# Side-chain replacements in an antibody Fv against ribonuclease P protein

The target is the protein component of ribonuclease P, the enzyme that trims the 5′ ends of precursor tRNAs, from Desulforamulus reducens. The site spans an arginine-bearing helix, neighbouring strands with aromatic and aliphatic side chains, and a further basic patch.

Target sequence: MKKFVSLKKNSDFRNVYRFGVSAANRYLVLYKFPNKGLGRRFGFSISKKVGKAVCRNRLRRILKELCRFHLDRFSDDCDFVFIVRQTSSDQDFHQMEKHMWHVWGKLNKQEKN

Starting Fv: VH: QVQLQESGPGLVKPSETLSLTCTVSGFDLYEFEVHWVRQAPGKGLEWLGVIFPGGETLYNTPFTSRLTISVDTSKNQFSLKLSSVTAADTAVYYCARGRGGETSHWGQGTLVTVSS VL: EIVLTQSPDFQSVTPKEKVTITCRASQSEPSLRHWYQQKPDQSPKLLIKHTTTLQSGIPSRFSGSGSGTDFTLTINSLEAEDAATYYCQQITPDGETFGQGTKLEIK

Backbone model:
Amino acid sequence: MKKFVSLKKNSDFRNVYRFGVSAANRYLVLYKFPNKGLGRRFGFSISKKVGKAVCRNRLRRILKELCRFHLDRFSDDCDFVFIVRQTSSDQDFHQMEKHMWHVWGKLNKQEKN
Amino acid sequence: QVQLQESGPGLVKPSETLSLTCTVSGFDLYEFEVHWVRQAPGKGLEWLGVIFPGGETLYNTPFTSRLTISVDTSKNQFSLKLSSVTAADTAVYYCARGRGGETSHWGQGTLVTVSS
Amino acid sequence: EIVLTQSPDFQSVTPKEKVTITCRASQSEPSLRHWYQQKPDQSPKLLIKHTTTLQSGIPSRFSGSGSGTDFTLTINSLEAEDAATYYCQQITPDGETFGQGTKLEIK
Repeated sequence: MKKFVSLKKNSDFRNVYRFGVSAANRYLVLYKFPNKGLGRRFGFSISKKVGKAVCRNRLRRILKELCRFHLDRFSDDCDFVFIVRQTSSDQDFHQMEKHMWHVWGKLNKQEKN
Repeated sequence: QVQLQESGPGLVKPSETLSLTCTVSGFDLYEFEVHWVRQAPGKGLEWLGVIFPGGETLYNTPFTSRLTISVDTSKNQFSLKLSSVTAADTAVYYCARGRGGETSHWGQGTLVTVSS
Repeated sequence: EIVLTQSPDFQSVTPKEKVTITCRASQSEPSLRHWYQQKPDQSPKLLIKHTTTLQSGIPSRFSGSGSGTDFTLTINSLEAEDAATYYCQQITPDGETFGQGTKLEIK
């Protein structure tokens, strides 16, 4: 049963930042932290430096849809947090998709080493 | 070229608010935590709190009612405010860049003396 | 609340000797553990991260070990420049703690 679940508690975000592994590219930082049987959960951090509320909401919606469409590509029972960098402010859906897969690939390569 | 530099008043009166600024350069604010640590003269290190890349803060328990840590990303500045200070708050205050709680780069520190 | 107790508080040592500093946590829980060196009038310097990993630029004479509530910092062949105060650190989801420090002096 596939469900998109959002991270909500500040303590869950802290666990991901503090104990998770991460990778970054020019547009995104992606954190991953194994949870204990809670399924796939996703968090999105987009500061005001990235843009006005309309811009931030658009970027958040893009990343949520990408994660929801590709749920099987993300490890089960893990928390994932995306931090959106200021360079993403003018990126469209297809550009953000490319950036997401690039940072996702960097993260998975680190773990196999 | 990672740099952190604390600044603020050297003297603060009892009961007032201590305000410090940490100006940073040479690293991506979105990838690192910034910690505040203090050291009373002749004493050990005391962790005050941290601000995470997402902007969330976590404070050492004795300070939760008095401490505020914040960031202004447009200025590459982190701030510390400690209210209702006493002589026990006299210390060298450090800001430090970290990841996973480890702090690899420290500022030079700034002495704050609480005295009438 | 977790307390980190270092042992010894102070030690006067001869160059080339092996020095071991112990850090004991008051409670066992999942945590990250680091070691720092601080010389007089200087900021702390990260030596060991994640119990055993040597920070870049730190001499190989330093090493770390431990599990559970006990972890150690070892200096295998003490150099004169190693005279400093050493702090252990423990990181949990709810906060961070430093030990009280261990001061090493050279005889």

All structures and rankings here are computed predictions, and none has been checked by experiment. Numbering runs sequentially along each chain rather than following an antibody scheme.

In the starting model, heavy-chain Phe52 lies against target Arg14, Tyr17 and Arg18. Heavy-chain Asp28, heavy-chain Glu56 and light-chain Glu96 form salt bridges with target Arg85, Arg14 and Arg18, respectively.

## Light-chain p.Glu96Trp

With p.Glu96Trp in CDR-L3, the variant ranks far worse than the start. The glutamate both rests against target Arg18 and pairs with its charge. Tryptophan cannot supply that charge, which may explain why no reliable complex is predicted.

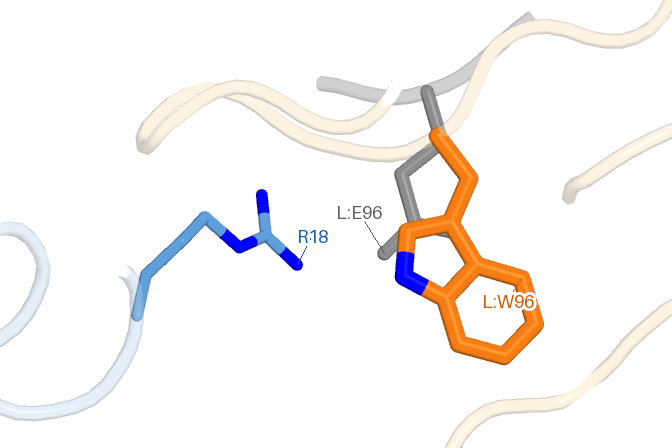
Light-chain p.Glu96Trp beside target Arg18, laid onto the earlier pose, with the old side chain gray, the new one orange and the target blue. In every panel, a dashed line is a polar contact in that particular model; the description keeps to bonds found in a majority of the models.

## Heavy-chain p.Asp28Pro

The CDR-H1 replacement p.Asp28Pro ranks level with the start. The salt bridge to target Arg85 dwindles to a glancing contact, while light-chain Ile91 gains packing against target Phe19.

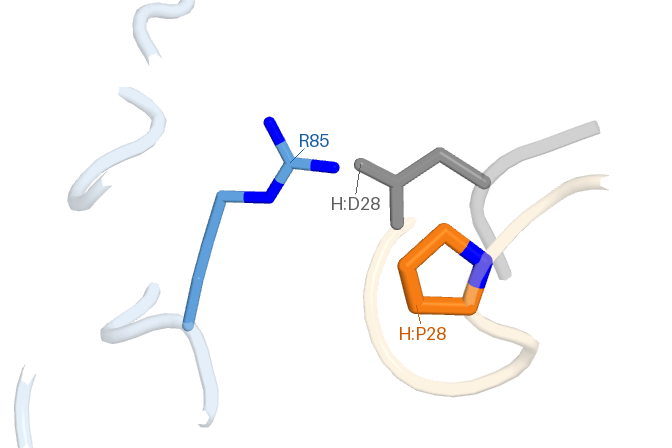
Heavy-chain p.Asp28Pro beside target Arg85.

## Heavy-chain p.Asp28Tyr

Substituting tyrosine, p.Asp28Tyr, also leaves the ranking about unchanged. The ring finds no lasting partner, and light-chain Ile91 again meets target Phe19. The aspartate's bridge seems either to contribute little or to be easily offset.

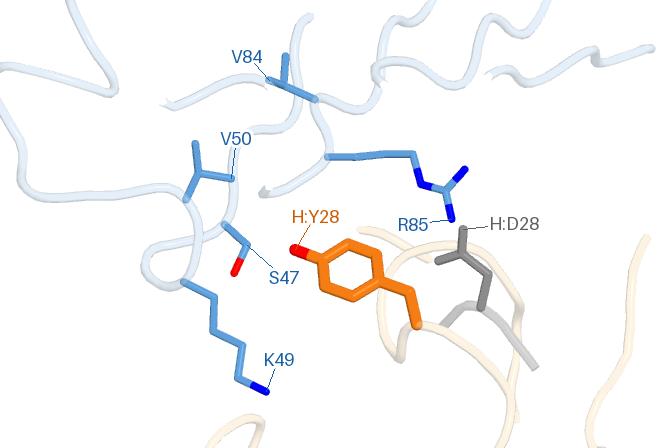
Heavy-chain p.Asp28Tyr with target Ser47, Lys49 and Arg85.

## Heavy-chain p.Tyr30Met, p.Pro53Phe and p.Gly54Met

Together, p.Tyr30Met, p.Pro53Phe and p.Gly54Met rank worse than the start. Heavy-chain Tyr30 originally leans on target Ile83, while the CDR-H2 proline and glycine both skim target Tyr17. The variant has no dependable pose. Added bulk or an altered turn could be responsible, but the effects cannot be separated.

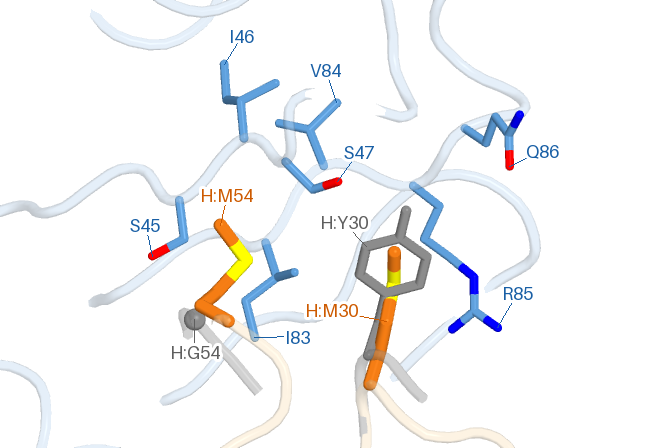
Heavy-chain p.Tyr30Met and p.Gly54Met near target Ser45, Ser47, Ile83 and Arg85.

## Heavy-chain p.Gly100Leu with light-chain p.Gly95Thr and p.Glu96Asp

The combination of p.Gly100Leu, p.Gly95Thr and p.Glu96Asp ranks better and becomes the best design so far. Where glycine only grazes target Arg18, heavy-chain Leu100 fits against target Gly20 and Tyr31. Light-chain Thr95 remains marginal, and light-chain Asp96 keeps the bridge to target Arg18 without the glutamate's packing. Burial of the leucine is a plausible source of the gain, though no variant isolates it.

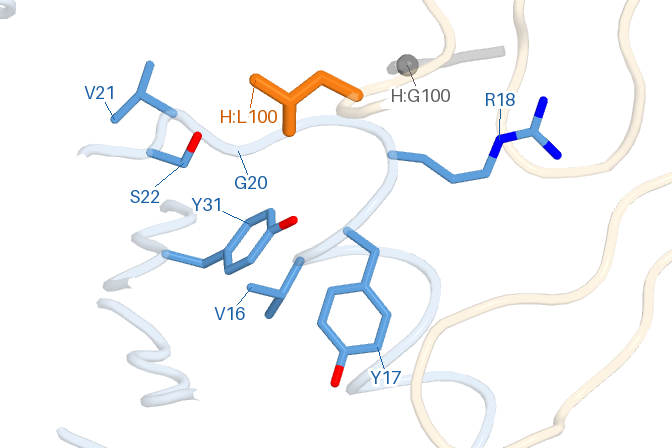
Heavy-chain p.Gly100Leu among target Arg18, Gly20, Val21 and Tyr31.

## Light-chain p.Asp94Arg

Reversing a charge with p.Asp94Arg ranks worse than the best design so far. The aspartate sits at the fringe of target Arg14 and Arg18, and the arginine brushes only the former. Losing a negative charge near these basic residues probably matters even without close contact.

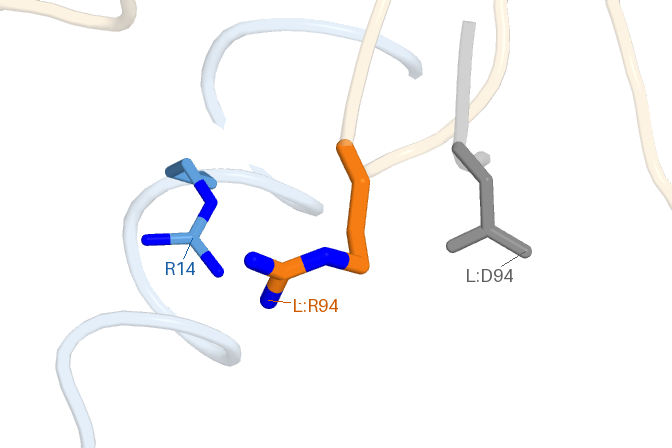
Light-chain p.Asp94Arg beside target Arg14.

## Heavy-chain p.Glu33Lys and p.Leu100Trp with light-chain p.Thr92Tyr

A variant carrying p.Glu33Lys, p.Leu100Trp and p.Thr92Tyr roughly ties with the best design so far and is not kept. In a shifted pose, heavy-chain Lys33 reaches target Arg18 and the backbone of target Gly20, heavy-chain Trp100 moves onto target Val21, and light-chain Tyr92 makes a backbone hydrogen bond to target Arg18. Heavy-chain Phe52 loses its packing with target Arg14, and heavy-chain Glu56 its salt bridge, so gains and losses appear to cancel.

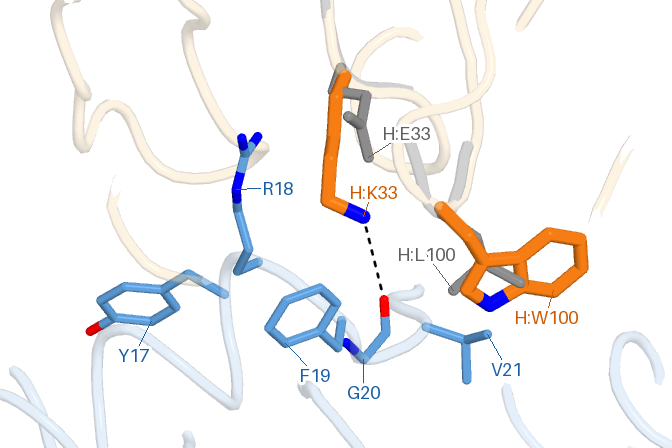
Heavy-chain p.Leu100Trp and p.Glu33Lys near target Arg18, Gly20 and Val21, with the old binder laid onto the new pose.

## Heavy-chain p.Leu58Tyr

In CDR-H2, p.Leu58Tyr ranks worse. Leucine and the larger tyrosine both lie against target Arg14, so the contacts do not explain the drop.

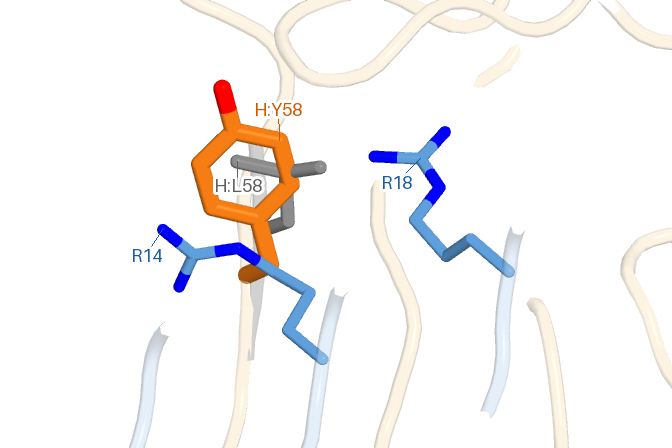
Heavy-chain p.Leu58Tyr with target Arg14 and Arg18.

## Light-chain p.Asp94Trp

The p.Asp94Trp variant ranks worse than the best design so far. Tryptophan makes no stable contact, although heavy-chain Leu100 picks up target Phe19. Both a neutral and a positive replacement fall short here, suggesting that the nearby target arginines favor an acid.

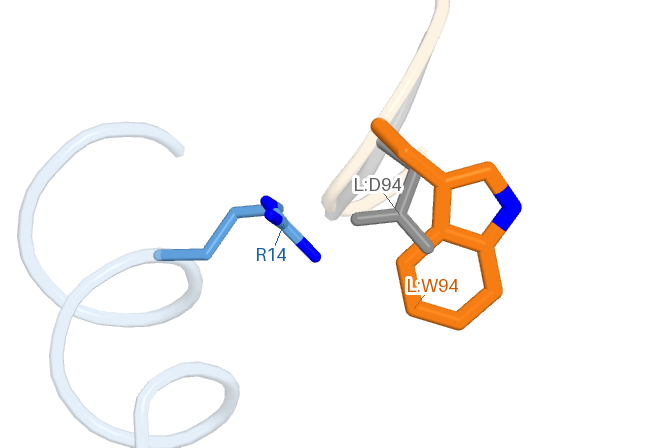
Light-chain p.Asp94Trp near target Arg14, with the old binder laid onto the new pose.

## Heavy-chain p.Tyr30Phe and p.Leu100Asn with light-chain p.Asp96Ile

Combining p.Tyr30Phe, p.Leu100Asn and p.Asp96Ile gives a far worse ranking. The outgoing tyrosine contacts target Ser47, the leucine target Gly20 and Tyr31, and the aspartate target Arg18. The variant cannot be placed with confidence. The lost salt bridge is a likely contributor, but the other replacements may also cost.

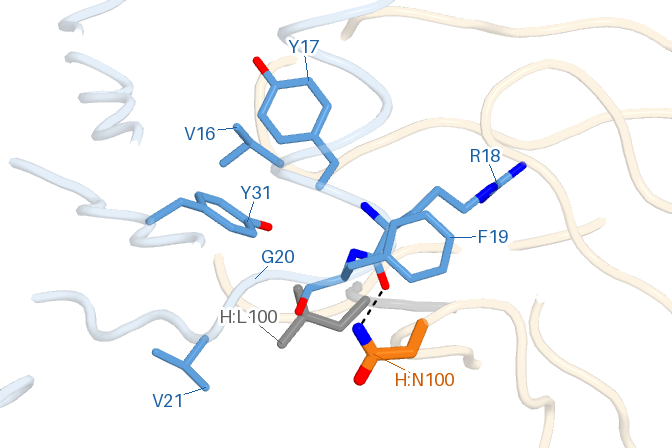
Heavy-chain p.Leu100Asn among target Arg18, Gly20 and Tyr31.

## Heavy-chain p.Glu31Asp

Though chemically conservative, p.Glu31Asp ranks far worse. In the best design so far, this CDR-H1 glutamate pairs with target Arg85, whereas aspartate pairs with target Lys106. Target Arg14 also loses its packing with heavy-chain Phe52 and its bridge to heavy-chain Glu56. Removing one methylene apparently changes how the whole Fv sits.

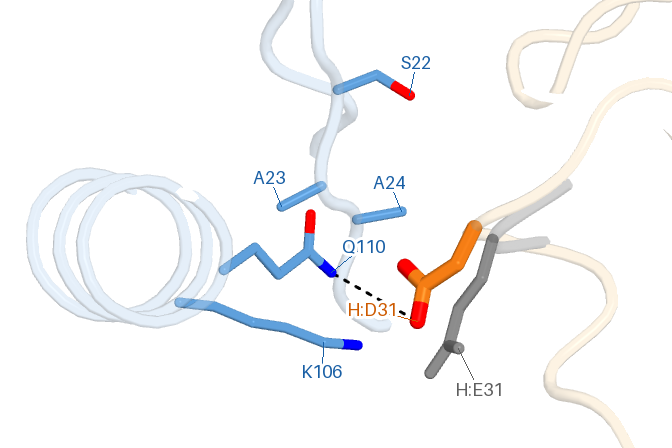
Heavy-chain p.Glu31Asp near target Ala24 and Lys106, with the old binder laid onto the new pose.

## Light-chain p.Asp96Trp

The design ranks far worse with p.Asp96Trp. The acid that pairs with target Arg18 is gone, and no trustworthy pose emerges. Tryptophan alone now has this effect in two backgrounds, pointing to a need for negative charge, limited room, or both.

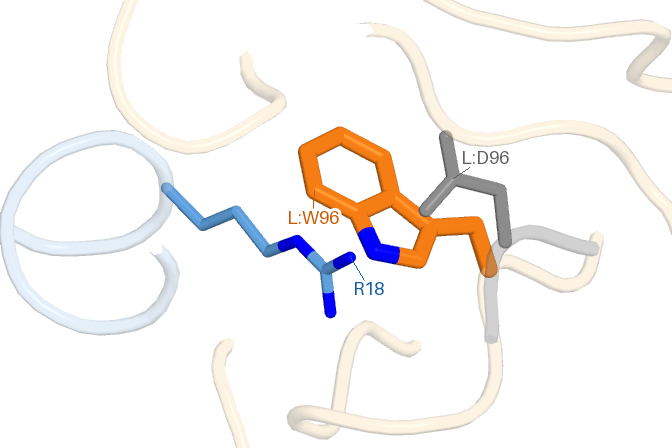
Light-chain p.Asp96Trp beside target Arg18.

## Heavy-chain p.Glu31Trp

Introducing p.Glu31Trp makes the design rank worse. The indole settles against target Ala23 and Ala24, but these small nonpolar surfaces seem a poor exchange for the salt bridge to target Arg85.

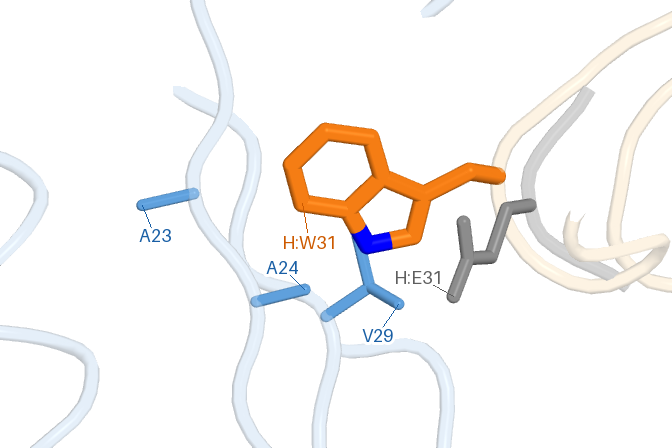
Heavy-chain p.Glu31Trp near target Ala23, Ala24 and Val29, with the old binder laid onto the new pose.

## Heavy-chain p.Tyr30His and p.Leu100Ile with light-chain p.Thr92Leu

Made together, p.Tyr30His, p.Leu100Ile and p.Thr92Leu rank far worse. They alter the tyrosine on target Ser47, the leucine on target Gly20 and Tyr31, and a threonine at the edge of target Arg18 and Phe19. With no reliable pose, the cause stays unresolved.

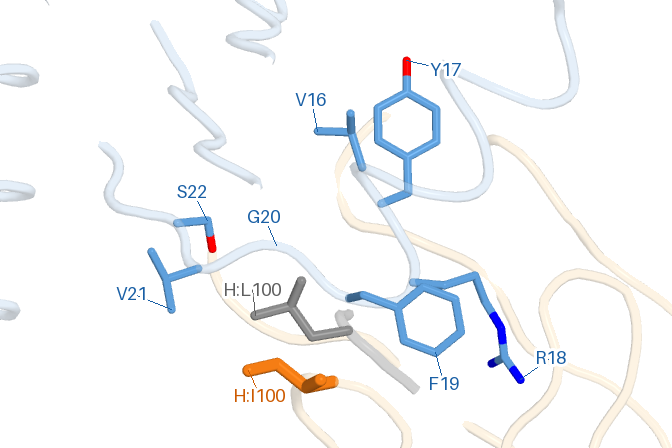
Heavy-chain p.Leu100Ile among target Tyr17, Gly20 and Val21.

## Heavy-chain p.Arg99His

The CDR-H3 replacement p.Arg99His ranks better and is carried forward. Arginine only skims target Ser22, Val29 and Tyr31, while histidine hydrogen-bonds to that serine and rests against the tyrosine. A compact polar ring seems to fit these strands, and shedding positive charge may also help against a basic target.

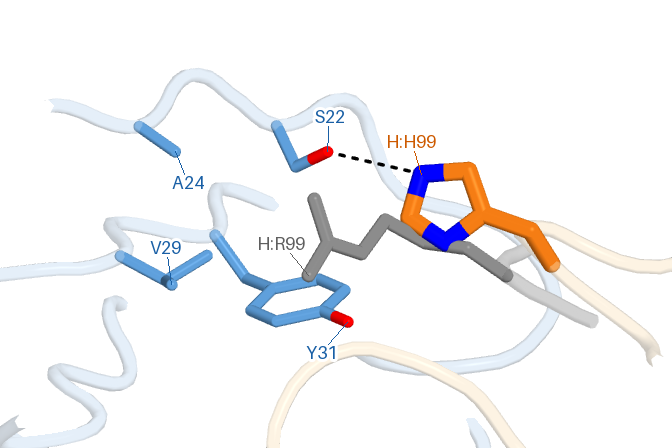
Heavy-chain p.Arg99His with target Ser22, Val29 and Tyr31.

## Light-chain p.Ile91Val

The ranking hardly moves with p.Ile91Val, so isoleucine stays. Valine turns a slight contact with target Arg18 into packing, and light-chain Pro93 gains contacts with target Arg14 and Asn15. These additions bring no evident advantage.

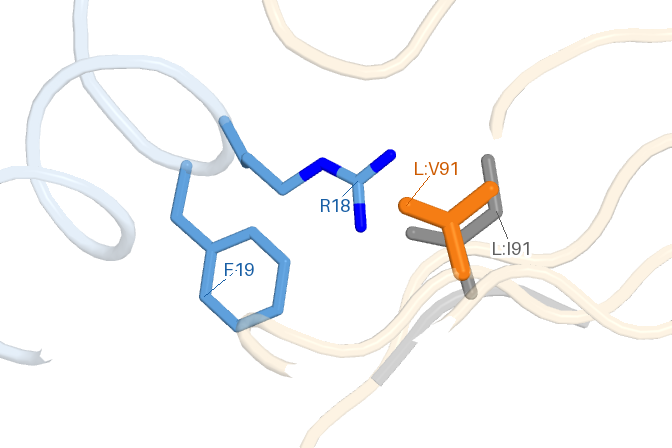
Light-chain p.Ile91Val beside target Arg18 and Phe19.

## Heavy-chain p.Asp28Glu

With p.Asp28Glu, the variant ranks far better than the best design so far and is kept. The salt bridge switches from target Arg85 to target Lys49. Heavy-chain Tyr30 gains packing against target Ile83 and Arg85 and a hydrogen bond to the backbone of target Gln86. Heavy-chain Glu31 and Leu100 give up packing with target Val29 and Gly20, respectively.

The longer acid probably reaches a partner of its own, leaving target Arg85 to heavy-chain Glu31. That would fit the level results for proline and tyrosine, which remove a dispensable bridge without making a new one.

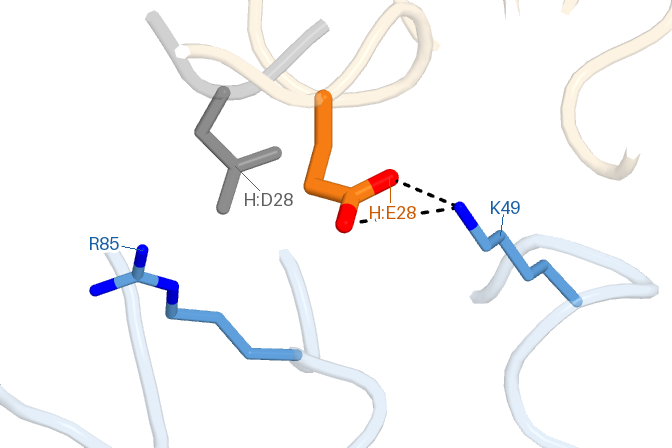
Heavy-chain p.Asp28Glu with target Lys49 and Arg85.

## The resulting design

Best design overall: VH: QVQLQESGPGLVKPSETLSLTCTVSGFELYEFEVHWVRQAPGKGLEWLGVIFPGGETLYNTPFTSRLTISVDTSKNQFSLKLSSVTAADTAVYYCARGHLGETSHWGQGTLVTVSS VL: EIVLTQSPDFQSVTPKEKVTITCRASQSEPSLRHWYQQKPDQSPKLLIKHTTTLQSGIPSRFSGSGSGTDFTLTINSLEAEDAATYYCQQITPDTDTFGQGTKLEIK

It carries heavy-chain p.Asp28Glu, p.Arg99His and p.Gly100Leu with light-chain p.Gly95Thr and p.Glu96Asp. It ranks far better than the start, and its interface is predicted with confidence.

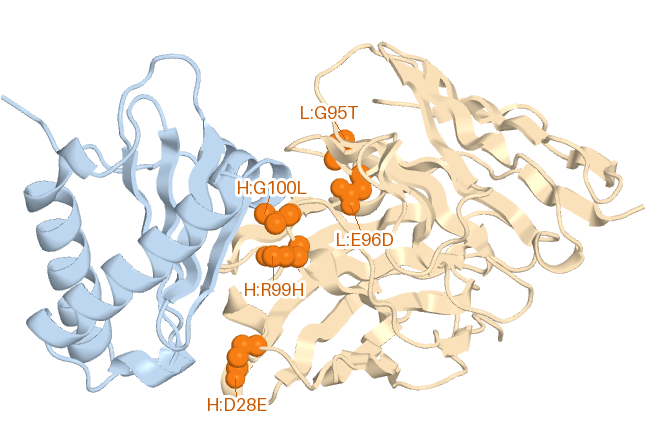
The final complex, with the target pale blue, the binder pale orange and side chains that differ from the start as orange spheres.

## What this target wants from a binder

The predictions favor well-placed acids facing the target's basic residues. Light-chain Asp96 and heavy-chain Glu33 pair with target Arg18, and light-chain Asp94 and heavy-chain Glu56 with target Arg14. Length matters at heavy-chain positions 28 and 31, where glutamate outranks aspartate and reaches target Lys49 and Arg85, respectively.

Around target Tyr31, the models favor histidine at heavy-chain position 99 and accommodate leucine at 100. Heavy-chain Tyr30 and Phe52 supply aromatic packing, although the former is only replaced in combinations, all ranking worse, and the latter is never varied.

The predictions argue against removing the acids at light-chain positions 94 and 96, shortening heavy-chain Glu31, exchanging any of these for tryptophan, or putting tyrosine at heavy-chain position 58.